# Fitting a minibinder to a bacterial metallophosphoesterase

How does a small helical protein hold on to a surface that mixes charge with grease? Our site, on a bacterial metallophosphoesterase, sets arginines beside aromatic rings, many of them on loops. A binder has to cover those rings while finding partners for any charges it buries.

Here is the target: MRYLILSDIHSNLEALEAVLEAAEGEYDRILCCGDLVGYGADPGAVVDWAQTHVSYCIRGNHDRAMFRKEDLEWFNPVASASAVWNRNALSEKQLRYLRNLPAGPQMVDGFMLFHGAPQDEDDYLLNIEAVRACEPHLTAQLSFFGHTHWQGGFRLFRSATRPIPKVSNSDSEAALDLSGSEFFLINPGSVGQPRDADPRAAFCIYSSHEKTVRYRRTNYDVEGAQKKILAAGLPPVLARRLGAGF

And here is our 68-residue starting binder: MLSKETKRLAFKFFDLDPKYIEFLEDHEDLKEELIEFLEEDLEEFEGDPEMEEEAEVVEEMIEELKDQ

Computed backbone of the complex, before any changes:
Amino acid sequence: MRYLILSDIHSNLEALEAVLEAAEGEYDRILCCGDLVGYGADPGAVVDWAQTHVSYCIRGNHDRAMFRKEDLEWFNPVASASAVWNRNALSEKQLRYLRNLPAGPQMVDGFMLFHGAPQDEDDYLLNIEAVRACEPHLTAQLSFFGHTHWQGGFRLFRSATRPIPKVSNSDSEAALDLSGSEFFLINPGSVGQPRDADPRAAFCIYSSHEKTVRYRRTNYDVEGAQKKILAAGLPPVLARRLGAGF
Amino acid sequence: MLSKETKRLAFKFFDLDPKYIEFLEDHEDLKEELIEFLEEDLEEFEGDPEMEEEAEVVEEMIEELKDQ
Repeated sequence: MRYLILSDIHSNLEALEAVLEAAEGEYDRILCCGDLVGYGADPGAVVDWAQTHVSYCIRGNHDRAMFRKEDLEWFNPVASASAVWNRNALSEKQLRYLRNLPAGPQMVDGFMLFHGAPQDEDDYLLNIEAVRACEPHLTAQLSFFGHTHWQGGFRLFRSATRPIPKVSNSDSEAALDLSGSEFFLINPGSVGQPRDADPRAAFCIYSSHEKTVRYRRTNYDVEGAQKKILAAGLPPVLARRLGAGF
Repeated sequence: MLSKETKRLAFKFFDLDPKYIEFLEDHEDLKEELIEFLEEDLEEFEGDPEMEEEAEVVEEMIEELKDQ
């Protein structure tokens, strides 16, 4: 089975379309680790696509904010403005789809999906200390997660935890061999809003037969996505940062 | 390293989470790339009276990132 693993699409239709084009013919199923919406200017199109094409999707904090208004109290003004705008652009049917997304952690085909961390869907797994805190909650050798917008993850062997690097800015892909007695926490990176100093849309392809993860980056129409954000009256920082991956 | 107040303002104005900033501060190459990005932002903000607060925060971020 070949899985296209996506996360943090964030209403960025241009990035999503580029990923689907780059991955065409390379997967059997699509999974998403959450944050379909927020920040970008095409929430409806992304939700409609996900409802039709994603085999399993968990919620992220921006998806939850569409139906839990009290969550906006914890958002900064930039994120809050984008969440309000995204919610107002969604139909009742689209909001219902988001409301029905399960919270992580979820077991899928023998591996875990979660957004931030298995014990806290909003926590950031950015460093070794955070990974150590989540270890007691791992119920599978392989997990996929998002939220940090940082492609890569962590590999665990006995008492050692090591980061998995993102694809180099000069390369289009990097392969990870999953064979052995290690635990793997895989972050595909953000499709729609990379924050790992690479503006290219991030994703990965997991092959259960080959026991490999291929981390991928693809260029997309960043300028087109930026123009839509500005035309929507969304905070300009949300457009500017797409060009740098911060 | 950014002060607690500068991190609060970076989160408020630019959606930069304090944990994310702390991670970047620990990686010299990424810290340098962030400084370059902020310097470009500052050039776009200078001379715009509507972006005065944002420019001040970016100036403080750059100073504090370079200081350590």

Nothing here is measured; both the structures and the outcomes are computed. We compare each design with the best so far, which we call the reference. Mutations are always in the binder.

## 1. Asp41 to Asn

Taken alone, Asp41 to Asn may well bind as tightly as the reference, by prediction. On helix 3, the aspartate forms a salt bridge with the target's Arg240, and the neutral amide replaces it with a hydrogen bond. The charge seems dispensable, but we gain nothing and keep the reference.

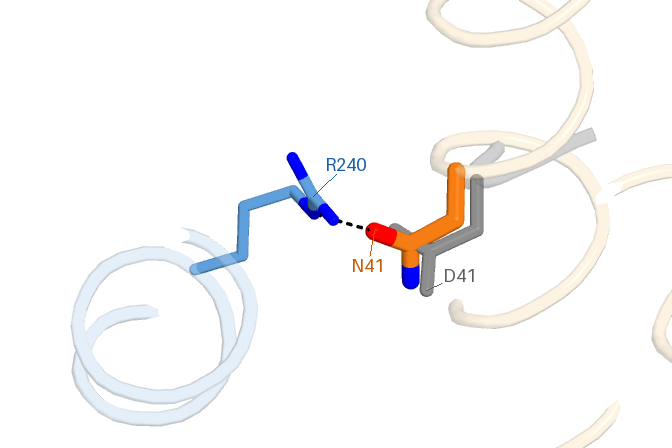
Asp41 to Asn beside Arg240, with the old side chain gray, the new one orange and target residues blue. The close-ups each come from a single predicted structure, whose polar contacts are dashed; some don't hold up in repeat predictions, and the text doesn't count them.

## 2. Leu34 to Met

A note on Leu34 to Met: predicted binding stays put. Both side chains reach from helix 3 to the target's Phe246, although the binder's Leu24 now loses touch with that ring. One flexible hydrophobic group apparently substitutes for another. Leucine stays.

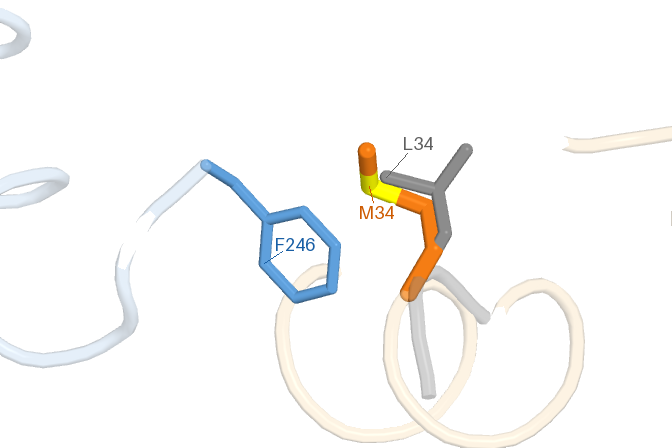
Leu34 to Met beside the target's Phe246.

## 3. Phe11 to Thr, Lys12 to Ile, Asp15 to Leu, Tyr20 to His

Together, these mutations are strongly unfavorable for predicted binding. In the reference, Phe11 and Lys12 on helix 1 meet the target's Asn76 and Pro77, while Tyr20 on helix 2 lies against Trp150 and Arg195. Between them, the loop residue Asp15 forms salt bridges with the target's Arg195 and Arg241 and hydrogen bonds with Tyr39 and Asn76.

The variant has no reliable placement, so we cannot read its contacts. Leucine can make none of that carboxylate's bonds, which makes it a natural suspect, but the other mutations may share the blame. We discard the set.

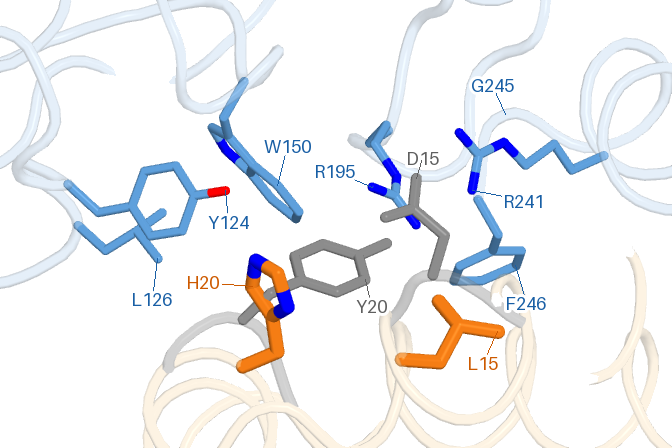
Asp15 to Leu and Tyr20 to His, laid onto the earlier pose near the target's Trp150, Arg195 and Arg241.

## 4. Asp41 to Gln

Here is the call for Asp41 to Gln: predicted binding is flat. The longer amide trades the salt bridge for a hydrogen bond to the target's Arg240 and also rests against it. Again, a neutral polar partner seems sufficient. The reference stands.

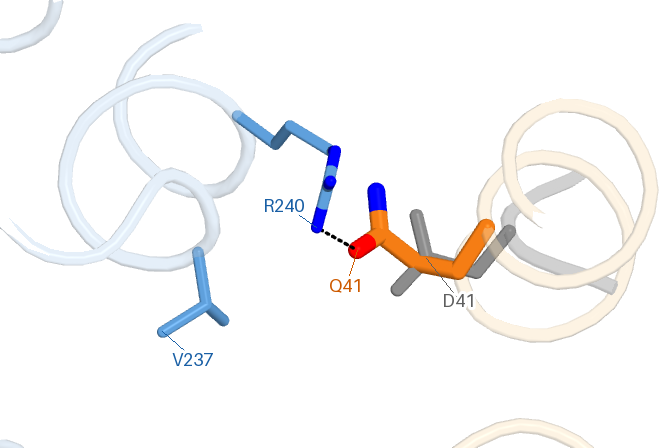
Asp41 to Gln near the target's Val237 and Arg240.

## 5. Tyr20 to Gln, Phe23 to Leu, Glu44 to Gln, Phe45 to Thr

This variant is expected to bind about as strongly as the reference. On helix 2, Gln20 gives up tyrosine's contact with the target's Trp150, but touches Leu126 and hydrogen bonds to Arg195 and the backbone of Thr148. Leu23 still covers Trp150. On helix 3, position 44 only grazes the target's Arg240 either way, and Thr45 lets go of it.

The binder's Lys19 also loses its salt bridge to the target's Asp123. New polar contacts may offset these losses. We carry nothing forward.

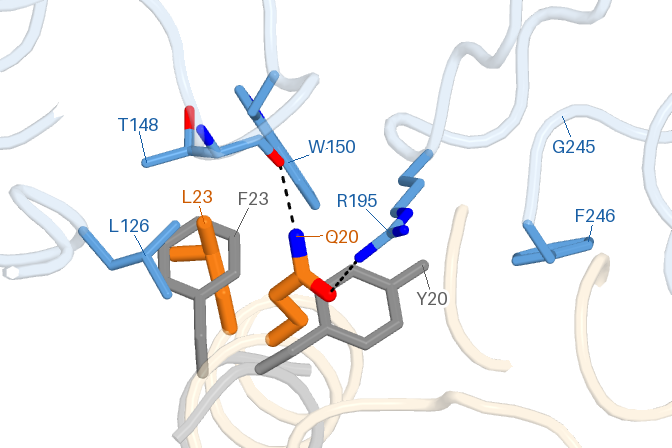
Tyr20 to Gln and Phe23 to Leu near the target's Leu126, Thr148, Trp150 and Arg195.

## 6. Leu30 to Tyr

We evaluate Leu30 to Tyr, and it plainly helps predicted binding. From helix 3, leucine touches only the target's Trp150. Tyrosine keeps that contact and extends to Lys166 and Ala197. The larger ring probably covers surface that leucine leaves open, and its polar tip suits a border with solvent. This becomes the reference.

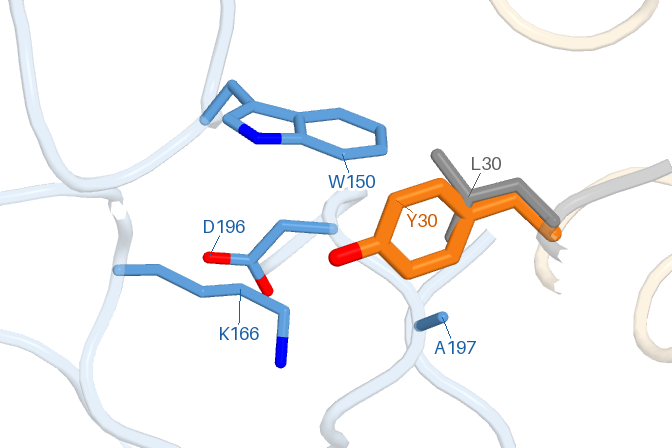
Leu30 to Tyr among the target's Trp150, Lys166, Asp196 and Ala197.

## 7. Val58 to Thr

On its own, Val58 to Thr is predicted to match the reference. The two side chains are similar in shape, and neither makes lasting contact with the target from helix 4, so the new hydroxyl has no partner there. We keep valine.

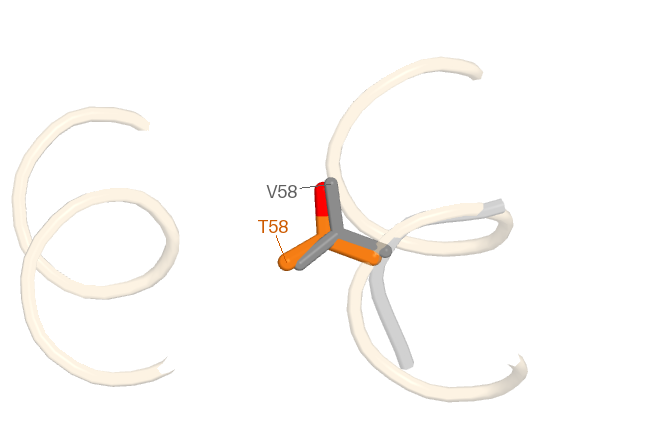
Val58 to Thr, with no target residue close enough to draw.

## 8. Phe11 to Asp, Asp17 to Pro, Glu33 to Lys, Asp41 to Glu

For this combination, predicted binding plainly goes up. Asp11, like phenylalanine, rests against the target's Asn76, but now hydrogen bonds through its side chain rather than its backbone. Pro17 keeps the contact with the target's Tyr124 and may stiffen the binder's loop. Lys33 still leans on Phe246, and Glu41 preserves the salt bridge to Arg240.

Elsewhere, the binder's Asp15 gains a backbone hydrogen bond with Arg241, while its Phe37 leaves Arg240. We cannot credit any one mutation, and all four enter the new reference.

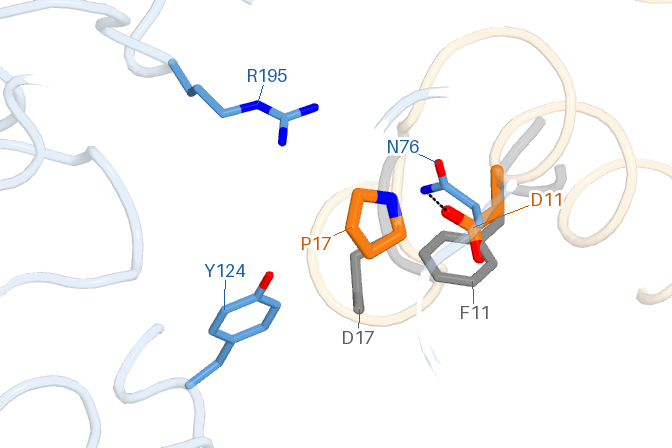
Phe11 to Asp and Asp17 to Pro near the target's Asn76, Tyr124 and Arg195.

## 9. Phe13 to Ile

Phe13 to Ile is neutral for predicted binding. Either helix 1 side chain merely brushes the target's Val78 and Val237, which may be why the ring matters little. Small contact gains and losses elsewhere bring no net benefit, so phenylalanine stays.

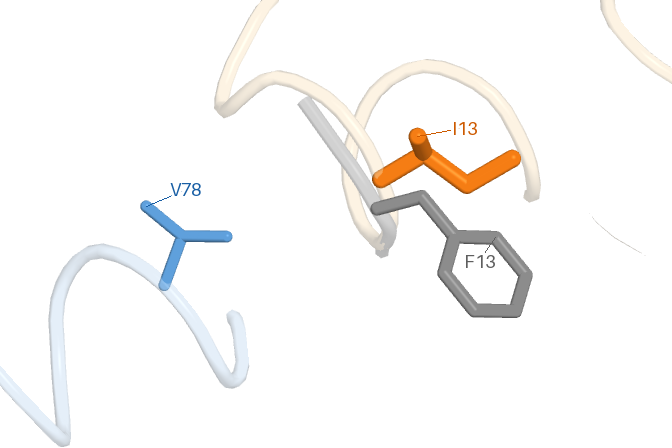
Phe13 to Ile near the target's Val78.

## 10. Phe14 to Met

The call for Phe14 to Met is that computed binding is level. This helix 1 position loses its hydrophobic contact with the target's Val237 and picks up a backbone hydrogen bond with Arg241. The exchange may be roughly even. The reference holds.

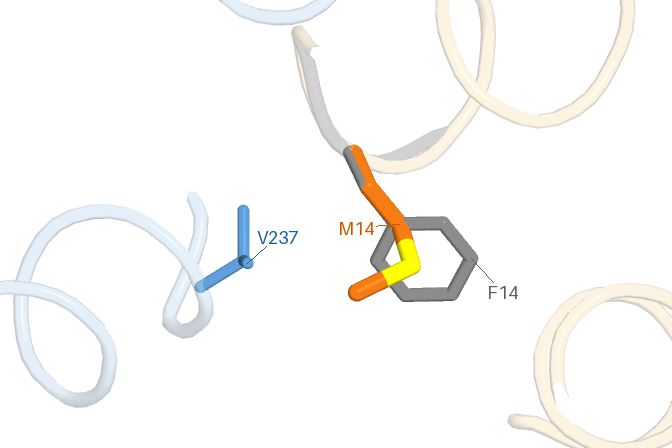
Phe14 to Met beside the target's Val237.

## 11. Lys12 to Pro, Phe14 to Gln, Leu34 to Arg, Glu44 to Leu

This variant is predicted to bind far less strongly than the reference. The binder shifts, and position 12 leaves the target's Pro77 for Val237, Arg241 and Phe246. Gln14 abandons Val237, Arg34 scarcely reaches Phe246, and Leu44 loses Arg240. The binder's Asp11 also separates from the target's Asn76, and Asp15 no longer rests against Tyr39.

Proline may distort helix 1, and arginine is a poor substitute for leucine near an already positive surface. We cannot separate these effects, and we reject the set.

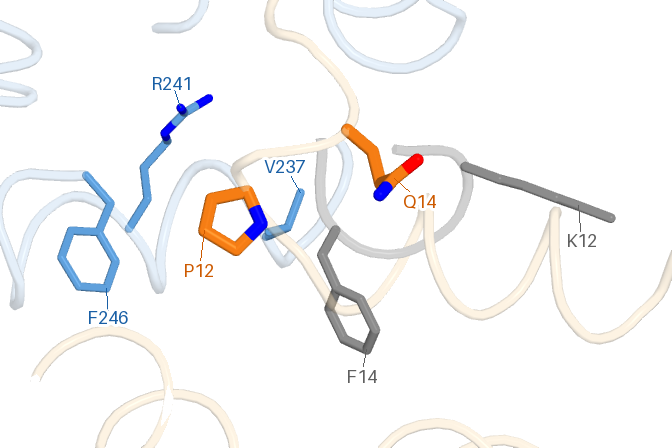
Lys12 to Pro and Phe14 to Gln near the target's Val237, Arg241 and Phe246, with the old binder laid onto the new pose.

## 12. Lys19 to Asp, Tyr30 to His, Leu34 to Tyr, Glu41 to Val

Evaluated together, these mutations greatly hurt predicted binding. On helix 2, Asp19 loses the target's Asp123 and Tyr124, putting a like charge where a salt bridge was. His30 keeps Trp150 and Ala197 but trades Lys166 for Asp196 and Phe246. Tyr34 still meets Phe246, while Val41 cannot hydrogen bond to Arg240 through its side chain, and the binder's Glu44 takes over that salt bridge.

The binder's Asp15 also loses some of its hold on the target's Arg241. Design 5 tolerates losing the Lys19 salt bridge, so that loss alone seems an unlikely explanation. We keep the reference.

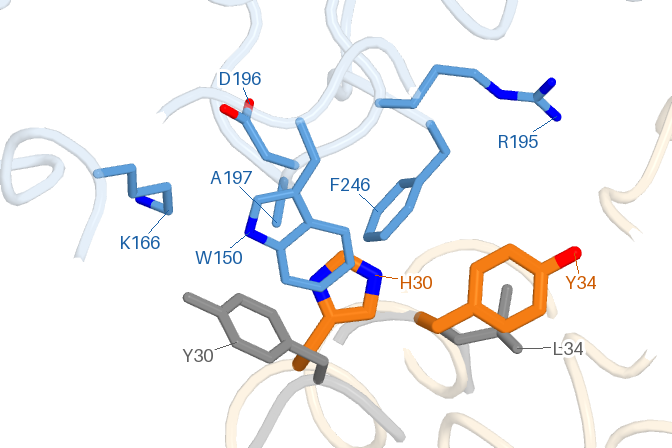
Tyr30 to His and Leu34 to Tyr near the target's Trp150, Lys166, Ala197 and Phe246.

## 13. Glu41 to Asn

By itself, Glu41 to Asn is modelled to bind about as tightly as the reference. A hydrogen bond again replaces the salt bridge to the target's Arg240, and the binder's Glu44 slips off that arginine. This suggests that Glu41 is not essential to the gain in design 8, though we retain it.

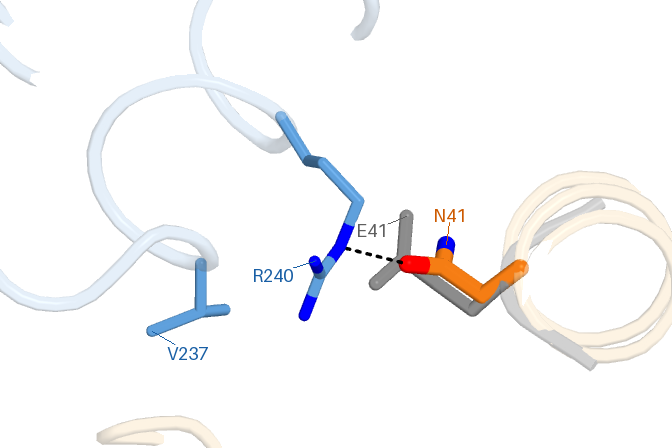
Glu41 to Asn near the target's Val237 and Arg240.

## 14. Asp11 to Leu

With Asp11 to Leu, predicted binding stays where it is. Leucine still lies against the target's Asn76 but makes no hydrogen bond. That bond, then, is unlikely to explain design 8 by itself. Aspartate stays.

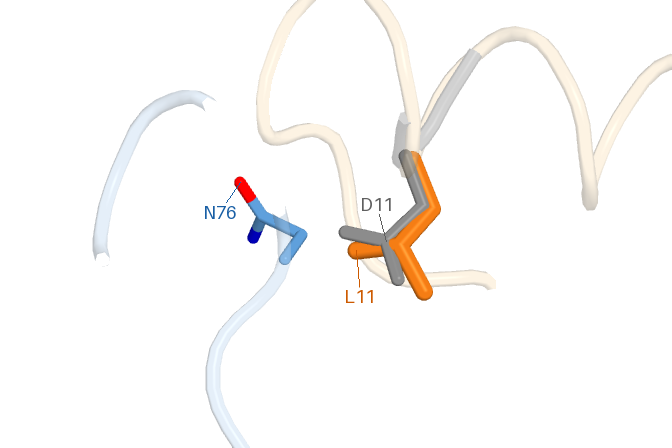
Asp11 to Leu beside the target's Asn76.

## 15. Phe45 to Trp

Phe45 to Trp is neutral for expected binding. Phenylalanine on helix 3 lies against the target's Arg240, whereas the larger indole hardly touches it. The contact appears to contribute little, and the reference is unchanged.

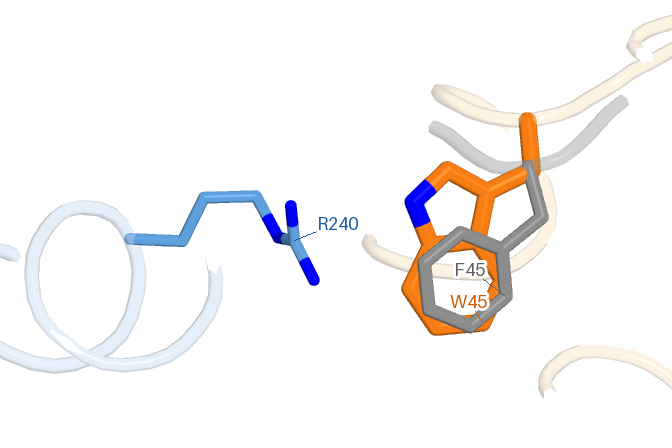
Phe45 to Trp beside the target's Arg240.

## What this target wants

Our best is design 8, which carries Asp11, Pro17, Tyr30, Lys33 and Glu41. It has a confidently modelled interface and is predicted to bind better than the start.

Its sequence is: MLSKETKRLADKFFDLPPKYIEFLEDHEDYKEKLIEFLEEELEEFEGDPEMEEEAEVVEEMIEELKDQ

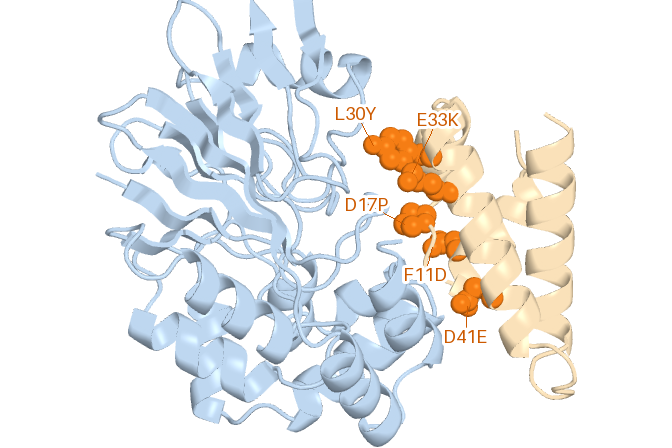
The final complex, with the target pale blue, the binder pale orange and side chains that differ from the start as orange spheres.

The predictions favor a polar anchor beside a hydrophobic patch. The binder's Asp15 supplies a carboxylate between the target's Arg195 and Arg241, although we never mutate it alone. The binder's Tyr20, Phe23, Leu24, Leu34 and Phe37 cover the target's Trp150 and Phe246, with methionine tolerated at 34. The clearest single preference is tyrosine at binder position 30, reaching from Trp150 to Lys166 and Ala197.

The edges are more forgiving. Binder position 41 accepts an acid or an amide facing Arg240, position 11 takes aspartate or leucine, and position 14 takes phenylalanine or methionine. Pro17 and Lys33 are favored only as part of their set.

The predictions caution against a hydrophobic residue at 15, proline in helix 1, arginine or tyrosine at 34, and an acid facing the target's Asp123. Each appears only among other mutations in a design that fares much worse, so each remains a suspect rather than a proven cause.